The target is a zinc finger protein from Kutzneria.

Target sequence: MPAATWWPSVVQGHVMHLPETVAGRPRTIRHSGGEAIVAVCRSWVRPPAGEAAGEHCPDCVEVASALAP

Starting minibinder: SEIRRLLREMRRELEERFDKALKEKDIKLLENAYEKVVGEQVREALKIAGKFSEEVDKHQIKLFDLYEKYKEAIEN

Here is the predicted structure of the unmutated complex.
Amino acid sequence: MPAATWWPSVVQGHVMHLPETVAGRPRTIRHSGGEAIVAVCRSWVRPPAGEAAGEHCPDCVEVASALAP
Amino acid sequence: SEIRRLLREMRRELEERFDKALKEKDIKLLENAYEKVVGEQVREALKIAGKFSEEVDKHQIKLFDLYEKYKEAIEN
């Protein structure tokens, strides 16, 4: 399973988010188009298709800081 | 509830930004507006409730559906 690493937004692929994990697995939600992987900032992400490069989402940074000990 | 009021206000802001993107036929403006409003939604929800809620998840689905509707309109 992927570790807590930065994944690209499904909407804006150069913006990287941190996937939220539940029991060590990326959290998913179901919508009309299938299942989406959810970042800690609630944006939807997809697994990187190669080298992931992009700007780190500041909201994910802020949320991750609040959640980490 | 404060969360539902917040979500309604942020959807209204998103629609205004989306209307502008549609008028200008600007996909990048659409994408930026989506990402910005989603991030603000999370920060404000945490301030109100101190945690995430089911309402935020359900609202996120609606925001993405709205984004796709506007994207299709811009491309057509």

Every structure and outcome here reflects a computational prediction rather than a laboratory measurement.

## Variant 1

Q: What do the binder swaps N32D and L46V do together?

A: Predicted affinity rises, and this becomes the parent, the design that further swaps build on. Binder position 32 keeps its hydrogen bond to target Gln12. Nearby on helix 2, Leu46 only grazes target Val63, whereas Val46 rests against target Leu67. Binder Phe52 gains contacts while Ile61 loses some. Neither swap can take sole credit.

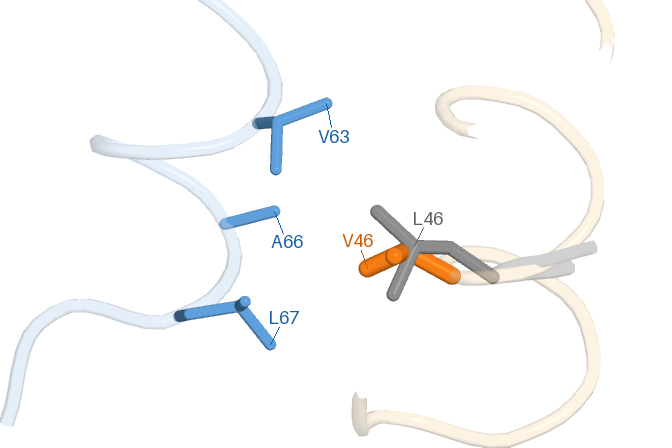
L46V beside target Val63, Ala66 and Leu67, with the old side chain gray, the new one orange and target residues blue. The close-ups each come from a single predicted structure, whose polar contacts are dashed; the text goes by what most predictions agree on, which may be fewer bonds.

## Variant 2

Q: How does helix 3 respond to F52L, S53L and Q60N?

A: Predicted affinity falls sharply. In the parent, Phe52 touches target Glu20, Val40, Arg42, Val63 and Leu67, and binder Gln60 hydrogen-bonds to target Trp44 and the Arg42 backbone. Shorter side chains may forfeit these contacts, but the variant cannot be placed reliably enough to tell.

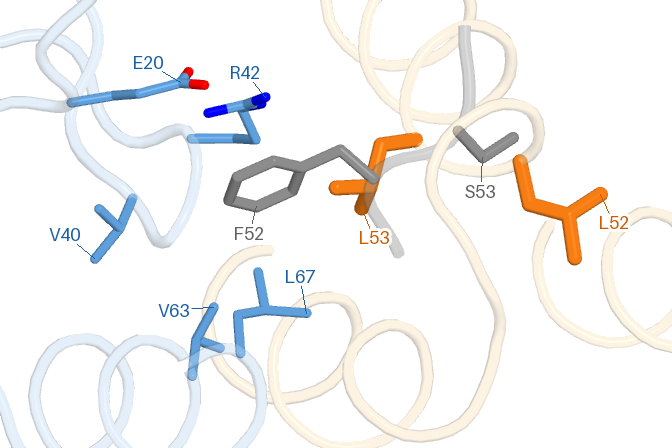
F52L and S53L overlaid on the parent's pose, near target Glu20, Val40, Arg42, Val63 and Leu67.

## Variant 3

Q: What about R8E, Y34F and K58E?

A: This is a poorer predicted binder, with an uncertain binding position. Of the original residues, only Tyr34 steadily touches the target, at Val11. Either its lost hydroxyl or the two charge reversals could be responsible.

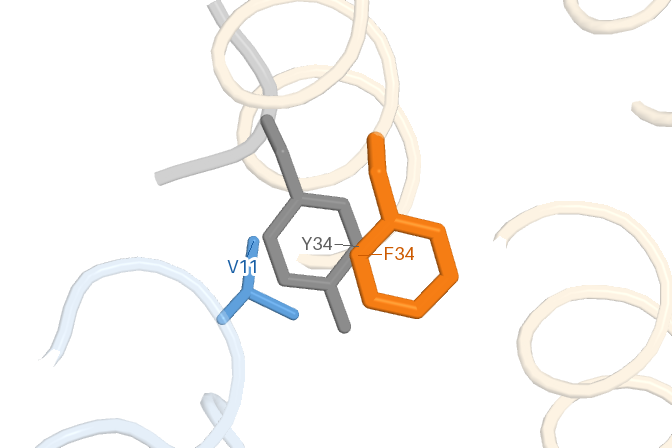
Y34F beside target Val11.

## Variant 4

Q: What happens when V42A trims a side chain on helix 2?

A: Predicted affinity rises sharply, giving a new parent. Binder Val42 touches target Cys41 and Arg42; alanine keeps only Cys41. Binder Val38, Arg43 and Ile61 gain packing against target Ser43, Asp59 and His31, respectively, though binder Phe52 and Asp57 lose some. The smaller, helix-friendly residue may let the binder settle more comfortably.

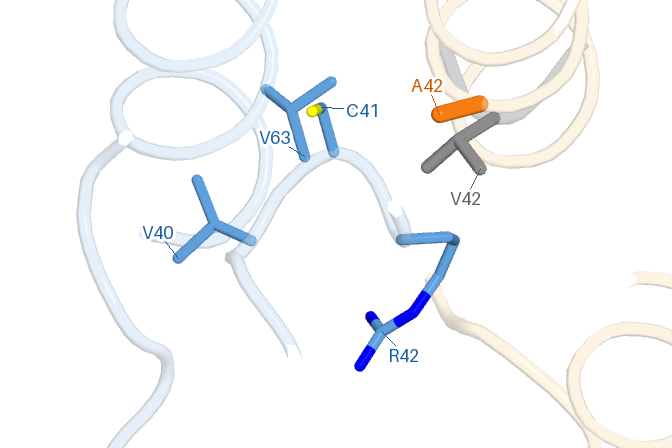
V42A near target Val40, Cys41, Arg42 and Val63.

## Variant 5

Q: Where do I3F and D32N lead?

A: They are predicted to destabilize the complex. Position 3, on helix 1, has no stable target contact either way, and Asn32 retains the hydrogen bond to target Gln12. The contacts leave this result unexplained.

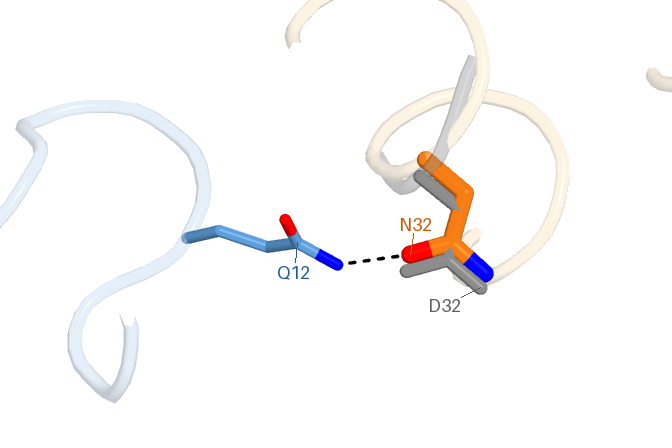
D32N beside target Gln12.

## Variant 6

Q: Suppose the loop swap A49S accompanies S53L and Q60N?

A: The trio is predicted to stabilize the complex and is carried forward. Ser49 makes no steady contact, but Leu53, unlike serine, reaches target Arg42 and Leu67. Binder Asn60 loses glutamine's hydrogen bond to the target backbone, and binder Phe52 leaves target Arg42 and Val63. The new nonpolar packing plausibly outweighs those losses. This casts suspicion on F52L in variant 2, although the parents differ.

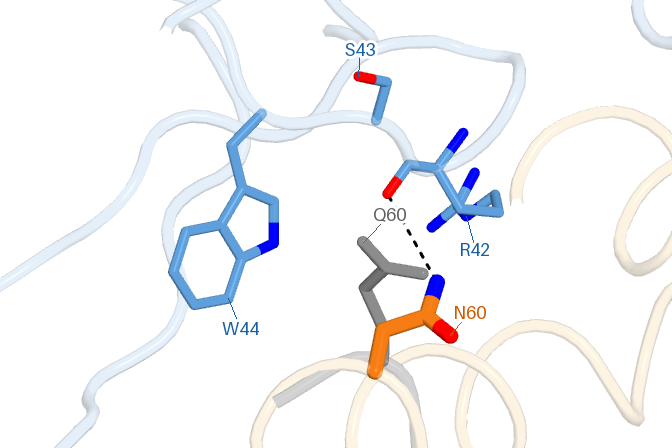
Q60N near target Arg42, Ser43 and Trp44.

## Variant 7

Q: What does R43V do on helix 2?

A: Predicted affinity falls. Valine still touches target Asp59 and Glu62 but cannot form arginine's salt bridges with them, suggesting that positive charge matters opposite this acidic patch.

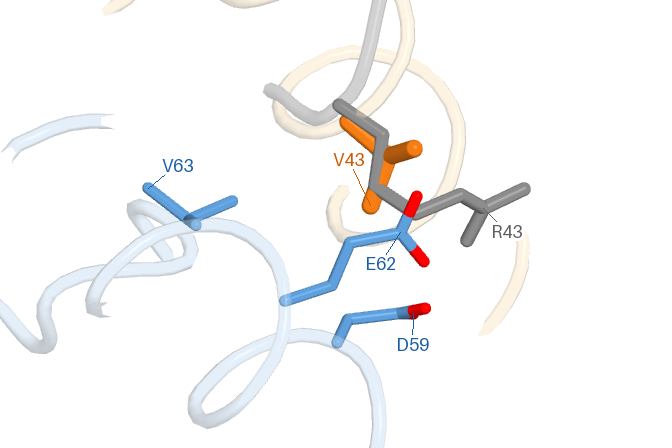
R43V near target Asp59, Glu62 and Val63.

## Variant 8

Q: And R43K at the same position?

A: Predicted affinity holds about level, so the parent stays. Lysine touches both acidic residues and keeps the salt bridge to target Asp59. Retaining the charge appears to be enough.

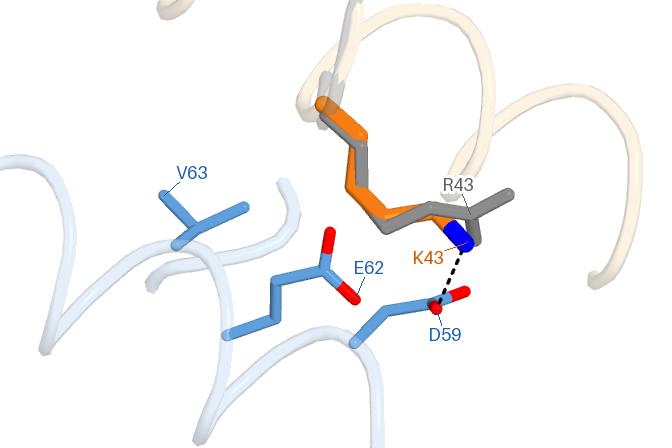
R43K near target Asp59, Glu62 and Val63.

## Variant 9

Q: How do E31D and L53S fare?

A: They make a poorer predicted binder. Asp31 preserves the contacts with target Val11 and Gln12, while binder Ser53 gives up target Arg42 and Leu67. Losing leucine's packing seems the likelier cause, though the swaps are not tested separately.

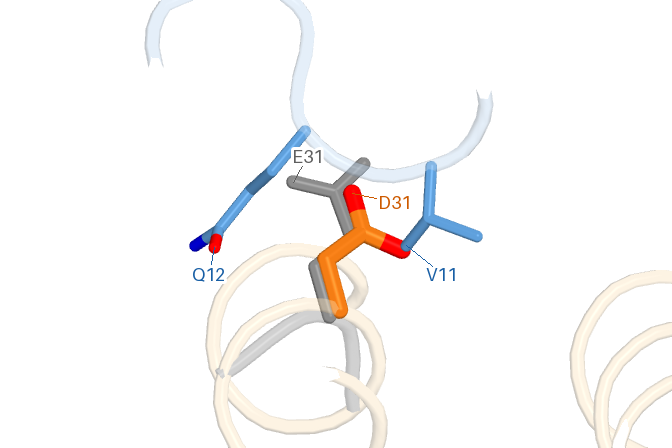
E31D beside target Val11 and Gln12.

## Variant 10

Q: What comes of pairing A42M with L53I?

A: Predicted affinity is roughly unchanged, and neither swap is kept. Met42 adds a contact with target Val63, while Ile53 holds target Arg42 but loses Leu67. Gain and loss may cancel. Since methionine fits, small size alone probably does not explain alanine's advantage over valine.

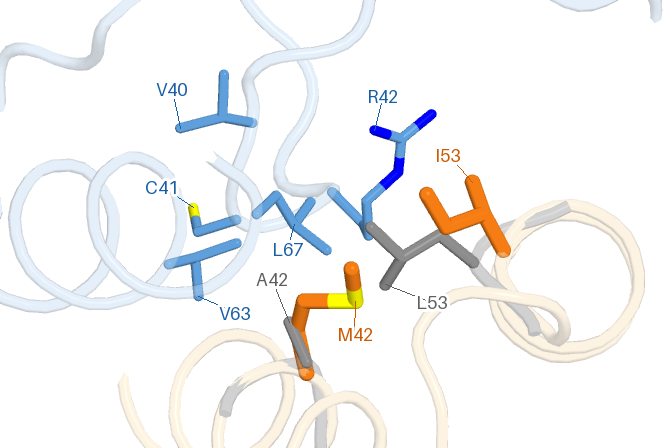
A42M and L53I near target Val40, Cys41, Arg42, Val63 and Leu67.

## Variant 11

Q: What if L53I comes with E35R instead?

A: The pair is predicted to destabilize the complex. Binder Glu35, on helix 2, hydrogen-bonds to target Ser9, His17 and Ser43. Arginine trades that network for a bond to target Gln12 and contact with Val15. Because L53I is tolerated in variant 10, losing this hydrogen-bond acceptor is the stronger suspect.

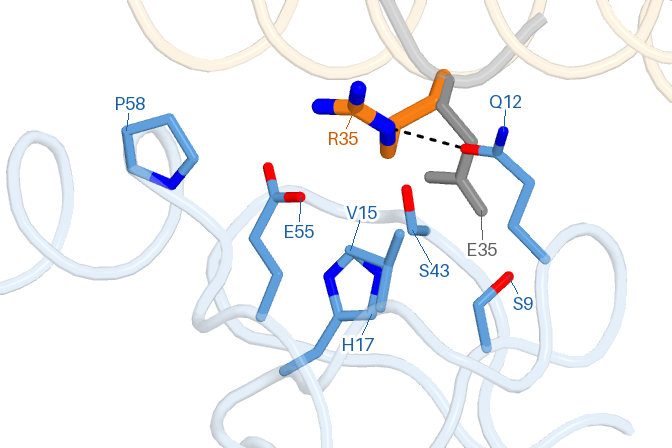
E35R among target residues including Ser9, Gln12, Val15, His17 and Ser43.

## Variant 12

Q: What follows from D32A, I61V and F64E?

A: The result is a much poorer predicted binder. Ala32 cannot hydrogen-bond to target Gln12 as aspartate does. On helix 3, Val61 loses target Ile29 and Trp44, and Glu64 loses target Val10 and Val11. Putting a charge against this nonpolar surface is probably costly, but all three swaps may contribute.

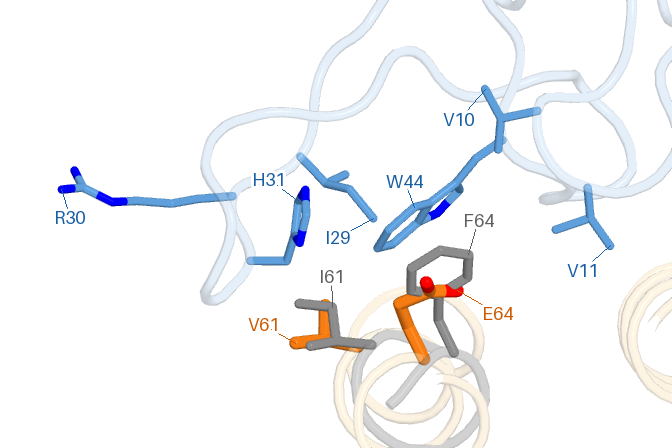
I61V and F64E near target Val10, Val11, Ile29, His31 and Trp44.

## Variant 13

Q: How do D32N and R43K behave in combination?

A: Predicted affinity barely moves, and the parent remains. Asn32 bonds to target Gln12, and Lys43 forms salt bridges with target Asp59 and Glu62, so both preserve the parent's interactions at those positions. This hints that I3F contributes to the decline in variant 5.

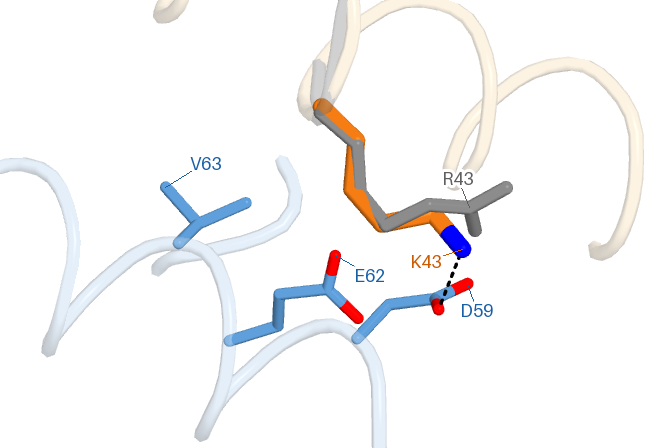
R43K beside target Asp59, Glu62 and Val63.

## Variant 14

Q: What does a larger side chain do in V46W?

A: It is predicted to destabilize the complex greatly. Val46 nestles against target Ala66 and Leu67, whereas tryptophan merely brushes target Val63. Binder Val38, Ala42 and Arg43 also lose contacts, as though the bulky ring pushes helix 2 away.

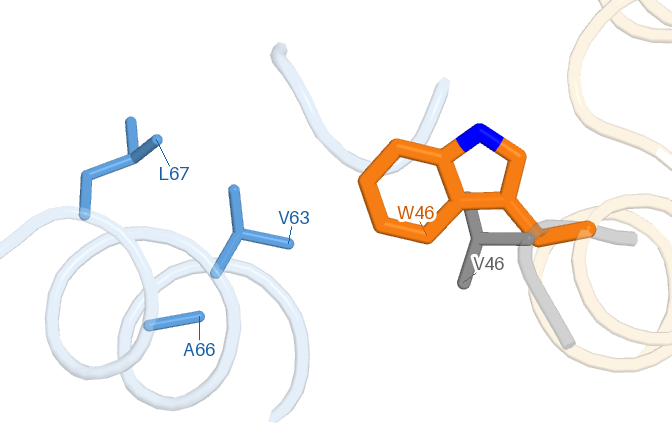
V46W near target Val63, Ala66 and Leu67.

## Variant 15

Q: What about K28Y, also on helix 2?

A: Predicted affinity stays about the same, and the swap is left behind. Neither side chain steadily touches the target, which probably explains the indifference.

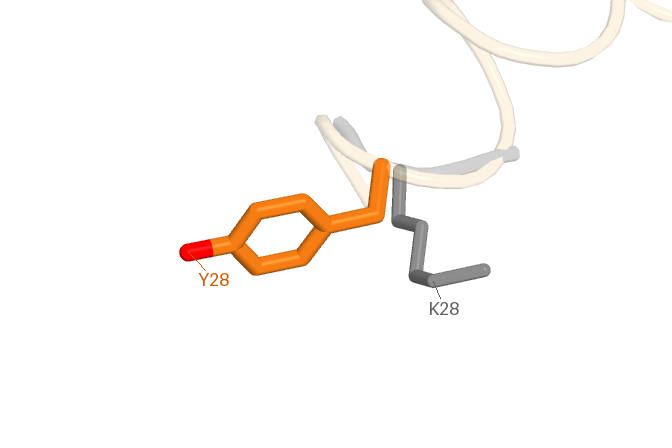
K28Y, with no target residue close enough to draw.

## Variant 16

Q: How does L53F compare with the parent?

A: It is a comparable predicted binder, so leucine stays. Phenylalanine keeps target Arg42 and exchanges target Leu67 for Val63, apparently one nonpolar contact for another.

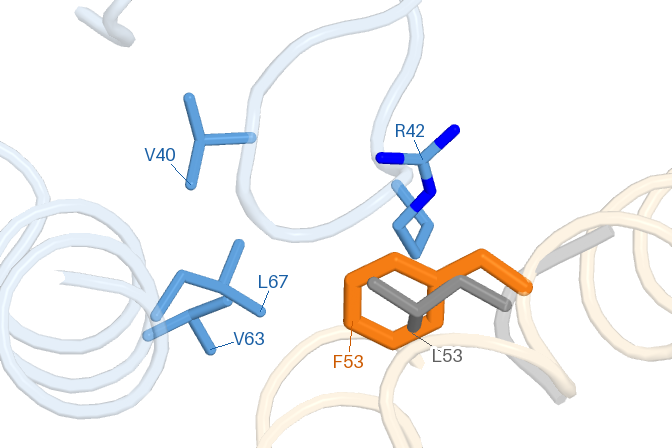
L53F near target Val40, Arg42, Val63 and Leu67.

## What the target wants

Variant 6 is the best design overall, a far better predicted binder than the start. It carries N32D, V42A, L46V, A49S, S53L and Q60N.

Final sequence: SEIRRLLREMRRELEERFDKALKEKDIKLLEDAYEKVVGEQAREAVKISGKFLEEVDKHNIKLFDLYEKYKEAIEN

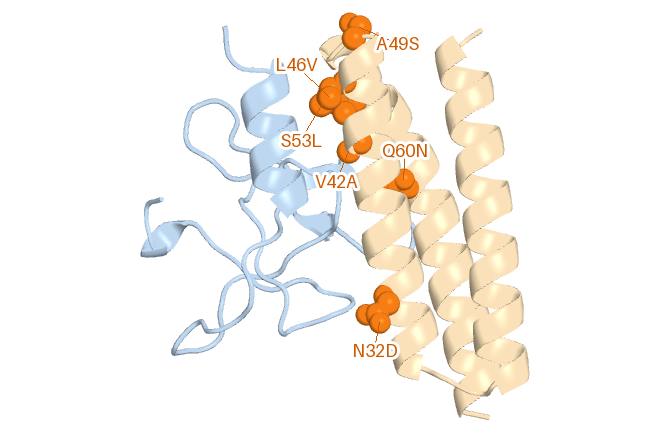
The final complex, with the target pale blue, the binder pale orange and side chains changed from the start as orange spheres.

On binder helix 2, the predictions favor glutamate at 35 for target Ser9, His17 and Ser43, a hydrogen-bonding residue at 32 for target Gln12, and arginine or lysine at 43 for target Asp59 and Glu62. They prefer alanine to valine at binder position 42, with methionine apparently tolerated, and compact valine at 46.

On helix 3, they favor nonpolar side chains: leucine or phenylalanine at 53 against target Arg42, isoleucine at 61 against target Ile29, His31 and Trp44, and phenylalanine at 64 against target Val10, Val11 and Trp44.

The clearest things to avoid in the binder are tryptophan at 46 and uncharged valine at 43. Less certainly, because the evidence comes from combined swaps, the predictions also disfavor reversing the charge at 35 and giving up nonpolar packing at 53, 61 or 64.